# A nanobody against an iron complex transport system ATP-binding protein

The target is the iron complex transport system ATP-binding protein from Bacillota.

Target sequence: MNTAVLIENLTFKYDIDEVLKNTNMDIPKGSFVSILGPNGSGKTTLLKNICNILKPNSGNILINNRNVSNIKYKDLAKIIAVVHQSADIQFDFSVFDVVLMGRYPYIGRFKSESKKDVEIAKEAMINTGVWELRDKGINEISGGEKQRVMIARALAQEPEILILDEPISNLDIKYQVGILELCRKLNREKKLTIIMTLHDINLAGRYSDYLILLDKGEVRIMDTPEKVLTQENISTVYDIKVDILRRNGDKTPYIIPV

Starting nanobody, numbered sequentially along the chain: QVQLVESGGGSVQAGGSLRLSCAASGSISDIIAFGWFRQAPGKEREGVAALFIGLGLKYYANSVKGRFTVSLDNAKNTVYLQMNSLKPEDTALYYCAANDFDFFLFGGLFEFNYWGQGTQVTVSA

Backbone model:
């Protein structure tokens, strides 16, 4: 069994409004998967169900073949780490302290961090390029640097699955590419499963092993970018006219609005 | 469910001291951090001090560094804010807040989901 996340017949609604409708998917371990879809398609709601923040009305979510509803949050934090779209932090802790907080799942309530915890935090900062920022306050660094720090904090949890909810939104293009390249490096070198929501269809196609195209709470297709990024799929889901550019046998197509 | 009850507010002249208390009760074993916030009339609420339990990390806003101290009495599940050398600009309604594991790791960093009712601190010139 090489499945990181298995979703079976997942239905979720806020009050009376069904947001996820009999959703099914199988996310392989070590894959880089991006979830696409228009606003309101259920992308963030899906991630929140996977993380057990939201509880499905019906269906099952299995993480490493265990139902997520049966996993204590502290144990789930050793498997899944989440990186959100950047937000203001009310307390200007040092970068080092923010990353070290990722060790909390391994530390008893009234115990201090070990030397091992410090080394794991340091390595996470080196792997994300923020070690030199360690003594700065979290609100004294750029949005792109802050997002790298949040990835470092997530890595300090030593997860098997890294979930990123719109991680490049509101970042300059320079930082957007940098974050995506960092995630691809972590996926390749550490065999980390990446599950990411993205707005940019072409960036998603460029970086992902698989794409999930979500529409109106349903999975329309989950496959390689070549099979998902078609005129028919994109035009139907996003309700726009597009052209597909494919150069010299390129594996990944490019979507161009018409 | 976690309940937070502040006490210790009051009036004091500039240069004086007060100690605020925040007693936590209910399902407190999952609390990972406490924060002290304050809100002056006509201003937005601001973070003053924080304590992260598992790592003993403490934070203080620049406006209160060296004057305020946050601490936790584990046996009483009570967090304190010792406020020394008080200034008129410290006048505010002071709130205790806490978060648990699912809000810390799956929500935003230092998003607080439990709040007290607030206790008034008034510092006269």
């Amino acid at each position: 069994m090489n499945t990181a996340v298995l979703i079976e017949n997942l239905t979720f609604k806020y009050d009376i409004d069904e947001v996820l409708k009999n959703t099914n998917m199988d996310i392989p371990k070590g894959s880089f998967v991006s979830i696409l879809g228009p606003n309101g398609s259920g992308k963030t709601t899906l991630l929140k169900n996977i993380c057990n923040i939201l509880k499905p009305n019906s269906g099952n979510i299995l993480i490493n073949n265990r139902n997520v509803s049966n996993i204590k949050y502290k144990d789930l934090a050793k498997i899944i780490a989440v990186v959100h779209q950047s937000a203001d932090i009310q307390f200007d802790f040092s970068v080092f302290d923010v990353v070290l907080m990722g060790r909390y799942p391994y530390i008893g309530r009234f115990k201090s961090e070990s030397k091992k915890d410090v080394e794991i935090a340091k390595e996470a900062m080196i792997n994300t390029g923020v070690w030199e920022l360690r003594d700065k306050g979290i609100n004294e660094i750029s949005g792109g640097e802050k997002q790298r720090v949040m990835i470092a904090r997530a890595l300090a949890q030593e997860p098997e699955i890294l979930i990123l909810d719109e991680p490049i939104s509101n970042l300059d293009i320079k930082y957007q590419v940098g974050i995506l390249e960092l995630c691809r490096k972590l996926n390749r070198e550490k065999k980390l499963t990446i599950i990411m929501t993205l707005h940019d269809i072409n960036l998603a196609g460029r970086y992902s092993d698989y794409l999930i195209l979500l529409d109106k709470g349903e999975v329309r297709i989950m496959d390689t970018p070549e099979k998902v990024l078609t005129q028919e799929n994109i035009s139907t889901v996003y309700d726009i006219k597009v052209d597909i550019l494919r150069r010299n046998g390129d594996k990944t197509p490019y979507i161009i609005p018409v | 469910q976690v309940q937070l009850v502040e006490s210790g507010g009051g009036s004091v002249q500039a240069g004086g001291s007060l100690r605020l208390s925040c007693a936590a009760s209910g399902s407190i074993s999952d609390i990972i951090a406490f924060g002290w916030f304050r809100q002056a009339p006509g201003k937005e609420r601001e973070g003053v001090a924080a304590l992260f339990i598992g790592l003993g990390l403490k934070y203080y806003a620049n406006s209160v560094k060296g004057r305020f101290t946050v601490s936790l009495d584990n046996a009483k599940n009570t967090v304190y804010l010792q406020m020394n050398s008080l200034k008129p600009e410290d006048t505010a309604l002071y709130y205790c807040a806490a978060n648990d594991f699912d809000f810390f790791l799956f929500g935003g960093l230092f998003e607080f989901n439990y709040w007290g009712q607030g206790t008034q601190v008034t510092v006269s010139a």

However plausible they seem, all structures and binding effects here are computed, not measured.

## Trial 1: Y59T/F112V

Y59T/F112V leaves predicted binding essentially unchanged. In CDR2, binder Tyr59 lies against target Phe91, Asp92 and Phe93, and the smaller threonine still reaches both phenylalanines. In CDR3, valine loses the contact that binder Phe112 makes with target Phe91. Neither binder ring appears essential, perhaps because other side chains also cover Phe91. The starting design remains the running best.

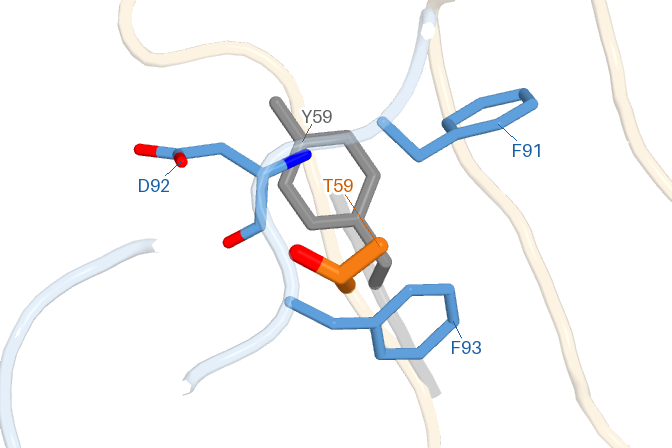
Y59T beside target Phe91, Asp92 and Phe93, with the old side chain gray, the new one orange and target residues blue. Dashes in these pictures mark polar contacts in a single prediction; the description keeps to bonds found in a majority of the models.

## Trial 2: A50G/L109V

The pair A50G/L109V is predicted to be neutral and is not kept. Without its methyl group, binder residue 50 only grazes target Phe91. Binder Leu109 rests on target Val98 and Met101, whereas the shorter valine meets target Arg153 instead. The interface seems to tolerate this modest loss of nonpolar bulk.

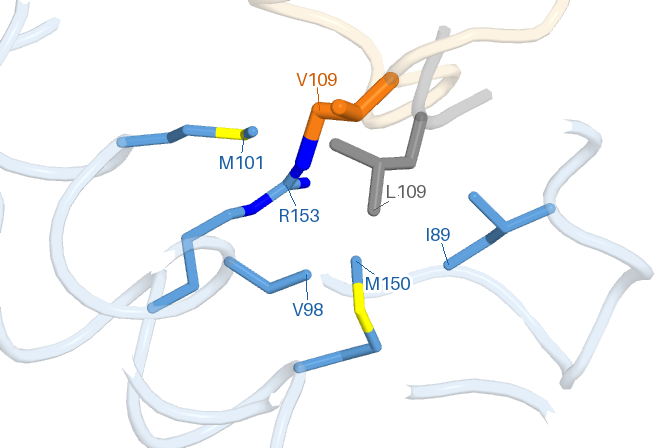
L109V among target Ile89, Val98, Met101, Met150 and Arg153.

## Trial 3: I53A/G54T

With I53A/G54T, predicted affinity holds steady, and the running best stands. Binder Ala53 gives up isoleucine's packing against target Arg109 but stays on target Phe110, adding a hydrogen bond between their backbones. Binder Thr54 replaces glycine's glancing contacts with packing against target Tyr104 and Ile107 and a backbone hydrogen bond to Lys111. Lost contacts at binder Ile31, Ile32 and Phe104 may offset these gains.

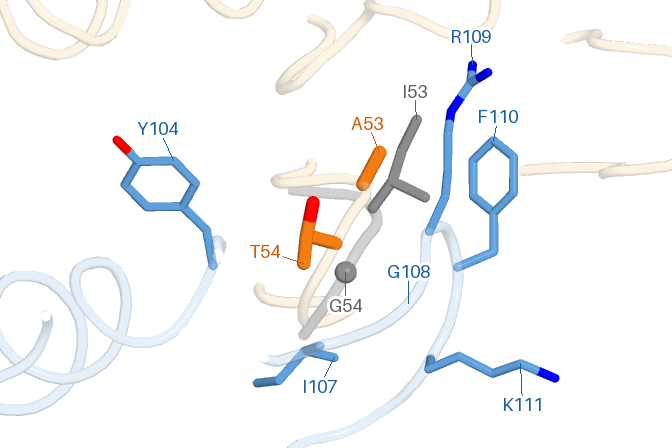
G54T and I53A with target Tyr104, Ile107, Arg109, Phe110 and Lys111.

## Trial 4: I31E/Y59R

I31E/Y59R reduces predicted binding and is discarded. Salt bridges form between binder Glu31 and target Lys74, and between binder Arg59 and target Asp97. However, the arginine leaves target Phe91 and Asp92, and the backbone hydrogen bonds from CDR1 residues 28, 29 and 31 to target Arg109 disappear. Charges are costly to remove from water, so the new pairs may not repay these losses.

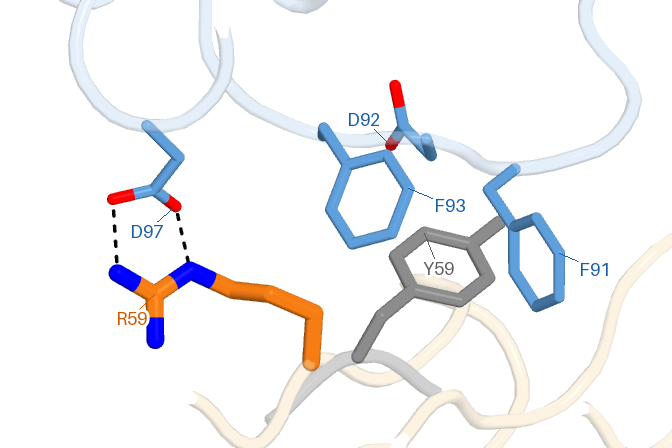
Y59R beside target Phe91, Asp92, Phe93 and Asp97.

## Trial 5: I53Y/Y59A

After I53Y/Y59A, predicted binding is about the same, and neither substitution is retained. Binder Tyr53 preserves the packing against target Arg109 and Phe110 and adds a hydrogen bond to that arginine. Binder Ala59 still touches target Phe91 and Phe93, while binder Lys65 forms a salt bridge with target Asp92. Again, position 59 seems able to do without a ring.

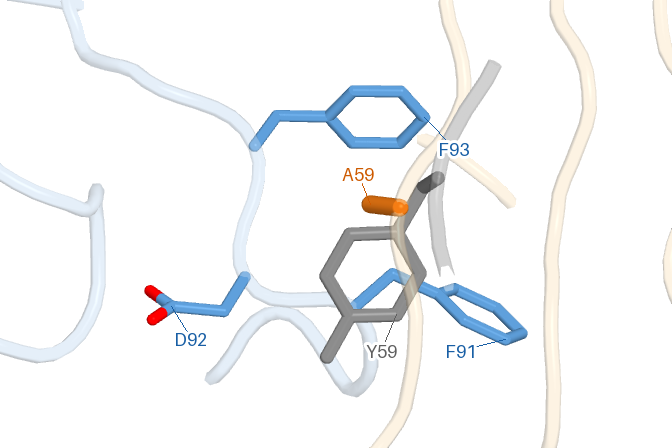
Y59A with target Phe91, Asp92 and Phe93.

## Trial 6: G54F/F101Y

G54F/F101Y makes no clear difference to predicted affinity and is set aside. Binder Phe54 settles against target Ile107, which glycine only brushes. Binder Phe101 spans target Tyr73, Lys74, Ala77 and Tyr104, but the more polar tyrosine holds only Tyr73. Binder Ile32 and Phe52 also leave target Tyr104, so packing appears to be traded rather than added.

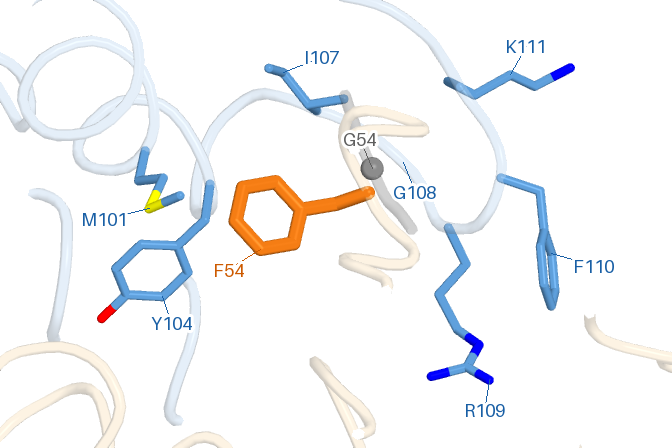
G54F near target Met101, Tyr104, Ile107, Arg109 and Phe110.

## Trial 7: F52Y/Y59F

F52Y/Y59F is predicted to be neutral, leaving the running best as it is. With an added hydroxyl, binder residue 52 keeps target Met101 and exchanges target Tyr104 for Phe93. Without its hydroxyl, binder residue 59 leaves target Asp92 and gains Asp97 and Met101. This largely nonpolar patch seems to accept either arrangement of rings.

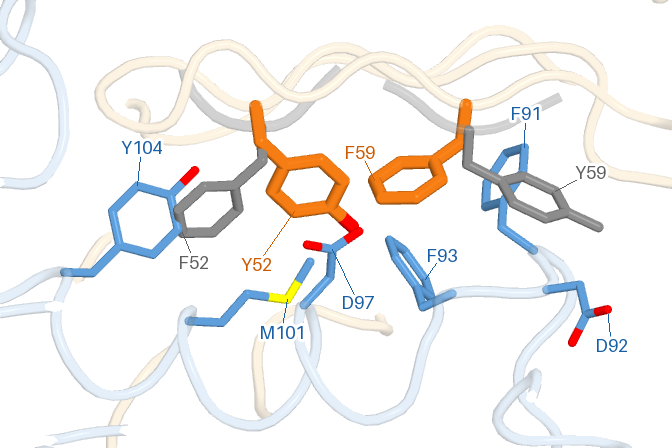
Y59F and F52Y with target Phe91, Asp92, Phe93, Asp97, Met101 and Tyr104.

## Trial 8: L55S/Y59F

With L55S/Y59F, predicted affinity falls, and the pair is dropped. Binder Leu55 nestles among target Leu100, Met101, Ile107 and Glu113, of which the small, polar serine retains only Ile107. The nanobody shifts, its Phe59 misses target Phe91, and CDR1 loses its backbone hydrogen bonds to target Arg109. Since Y59F is tolerated in trial 7, losing the leucine is the likelier cause, although it is not tested alone.

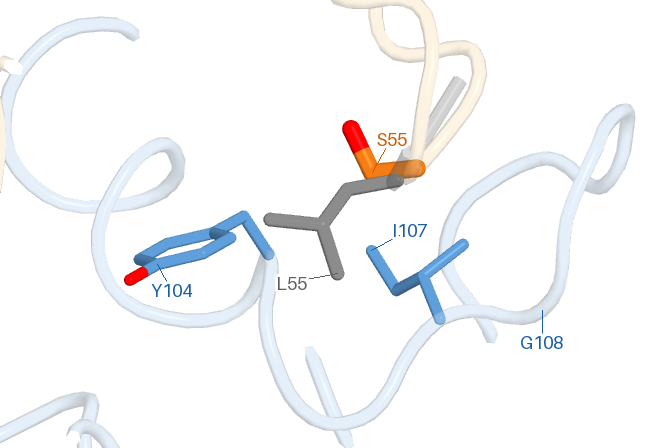
L55S near target Tyr104, Ile107 and Gly108, with the old binder superimposed on the new pose.

## Trial 9: I28T/F101L

I28T/F101L leaves predicted binding roughly unchanged and is not adopted. Binder residue 28 keeps its hydrogen bond to target Arg109, as suits a bond made through the backbone, although binder Ile31 loses its own. Binder Leu101 gives up target Ala77 but still meets Tyr73, Lys74 and Tyr104, suggesting that an aliphatic side chain can stand in for the ring.

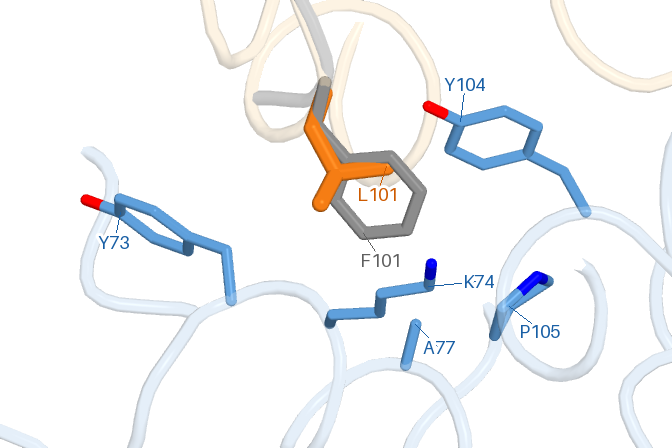
F101L among target Tyr73, Lys74, Ala77, Tyr104 and Pro105.

## Trial 10: L57K/L109R

L57K/L109R is predicted to be deleterious, so the running best stays. Binder Lys57 forms a salt bridge with target Asp97 but loses leucine's contact with Met101. At binder position 109, arginine abandons target Val98 and Met101 and merely skims Ser86. Given that valine is tolerated there, charge or length may suit this nonpolar surface poorly, but the effects of the two substitutions cannot be separated.

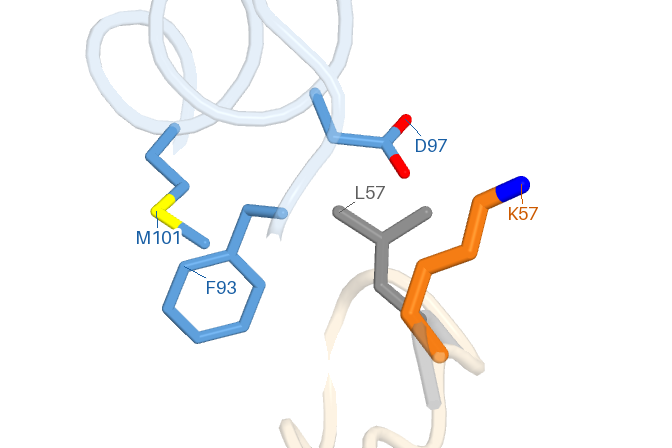
L57K beside target Phe93, Asp97 and Met101.

## Trial 11: I31L/F101Y

For I31L/F101Y, predicted affinity stays level, and neither substitution is carried forward. Binder residue 31 loses its backbone hydrogen bond to target Arg109, as does binder Ser29. A new bond from binder Asn77 to that arginine may compensate. Binder Tyr101 holds target Lys74 and Tyr104 but not Tyr73 or Ala77, unlike its placement in trial 6.

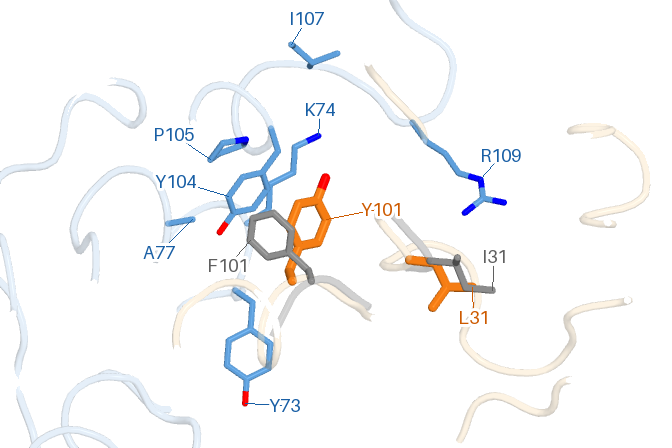
F101Y and I31L with target Tyr73, Lys74, Ala77, Tyr104 and Arg109.

## Trial 12: S29N/F104Y

S29N/F104Y is predicted to be neutral, so the starting design is still the running best. Binder Asn29 preserves the backbone hydrogen bond to target Arg109. Where binder Phe104 rests on target Met101, tyrosine forms hydrogen bonds to the target backbone at Met101 and Gly102, and to target Arg153. These may do little more than replace bonds to water.

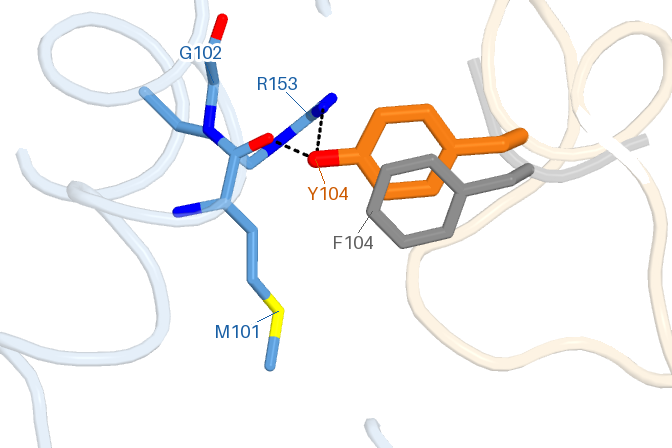
Binder substitution F104Y with target Met101, Gly102 and Arg153.

## Trial 13: F101L/G108P

With F101L/G108P, predicted binding is improved, and this design becomes the running best. Binder Leu101 retains target Lys74 and Tyr104 while releasing Tyr73 and Ala77. Binder Pro108 just brushes target His84, where glycine makes no lasting contact. Elsewhere in CDR3, Phe104 gains a backbone hydrogen bond to target Arg153, Leu105 meets target Pro105, and Phe106 reaches target Ala77. In CDR1, Ser29 loses its bond to target Arg109.

Proline restricts the backbone and may hold CDR3 in a shape that fits. The neutral result with F101L in trial 9 is consistent with this reading, but no variant isolates G108P.

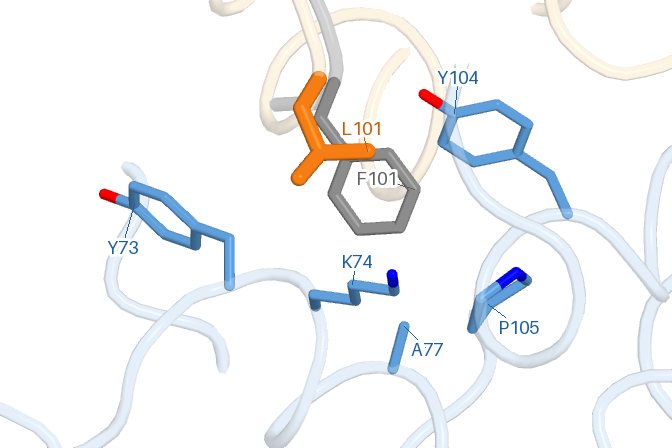
F101L beside target Tyr73, Lys74, Ala77, Tyr104 and Pro105.

## Trial 14: S29D/D102A

When S29D/D102A is added to F101L/G108P, predicted affinity rises, giving a new running best. Binder Ser29 hardly touches target Arg109, whereas aspartate forms a salt bridge with it. Binder Ala102 lies against target Tyr73 as the aspartate it replaces does, perhaps with a lower cost of shedding water. Binder Phe103 also gains target Ile53, and binder Pro108 settles onto target His84. Either substitution, or both, may be responsible.

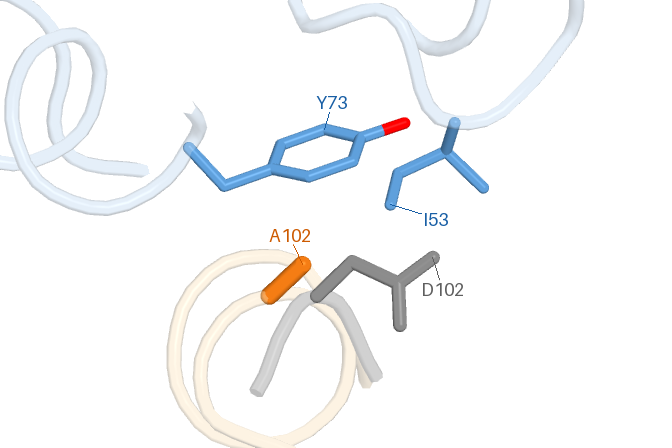
D102A with target Ile53 and Tyr73.

## What the target wants from a binder

The overall best design carries S29D/F101L/D102A/G108P, and its predicted binding is greatly improved over the start, with a confidently modelled interface.

Final sequence: QVQLVESGGGSVQAGGSLRLSCAASGSIDDIIAFGWFRQAPGKEREGVAALFIGLGLKYYANSVKGRFTVSLDNAKNTVYLQMNSLKPEDTALYYCAANDLAFFLFGPLFEFNYWGQGTQVTVSA

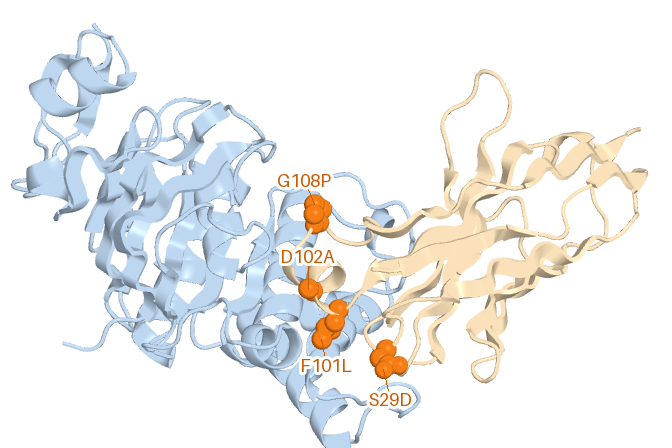
The final complex, with the target pale blue, the binder pale orange and the side chains of S29D/F101L/D102A/G108P as orange spheres.

The predictions favor a broad nonpolar face. Binder Phe37, Phe52 and Phe110 cover the region around target Phe91 and Phe93, while binder Leu55 fits among target Leu100, Met101 and Ile107. Binder Phe106 lodges against target Cys51, Ile53 and Val82, with its backbone bonded to His84. In the same loop, the favored combination has leucine at 101, a small uncharged residue at 102 and proline at 108. Target Arg109 provides a polar anchor, held by the CDR1 backbone and an acidic side chain at binder position 29.

Binder positions 53, 54 and 59 accept varied uncharged side chains, with no predicted gain in the pairs tried. The predictions favor keeping binder positions 31, 55, 57 and 109 aliphatic, although the evidence comes from paired substitutions. They argue against gaining a salt bridge at the expense of nonpolar packing, and against changes that strip CDR1 of its backbone hold on target Arg109.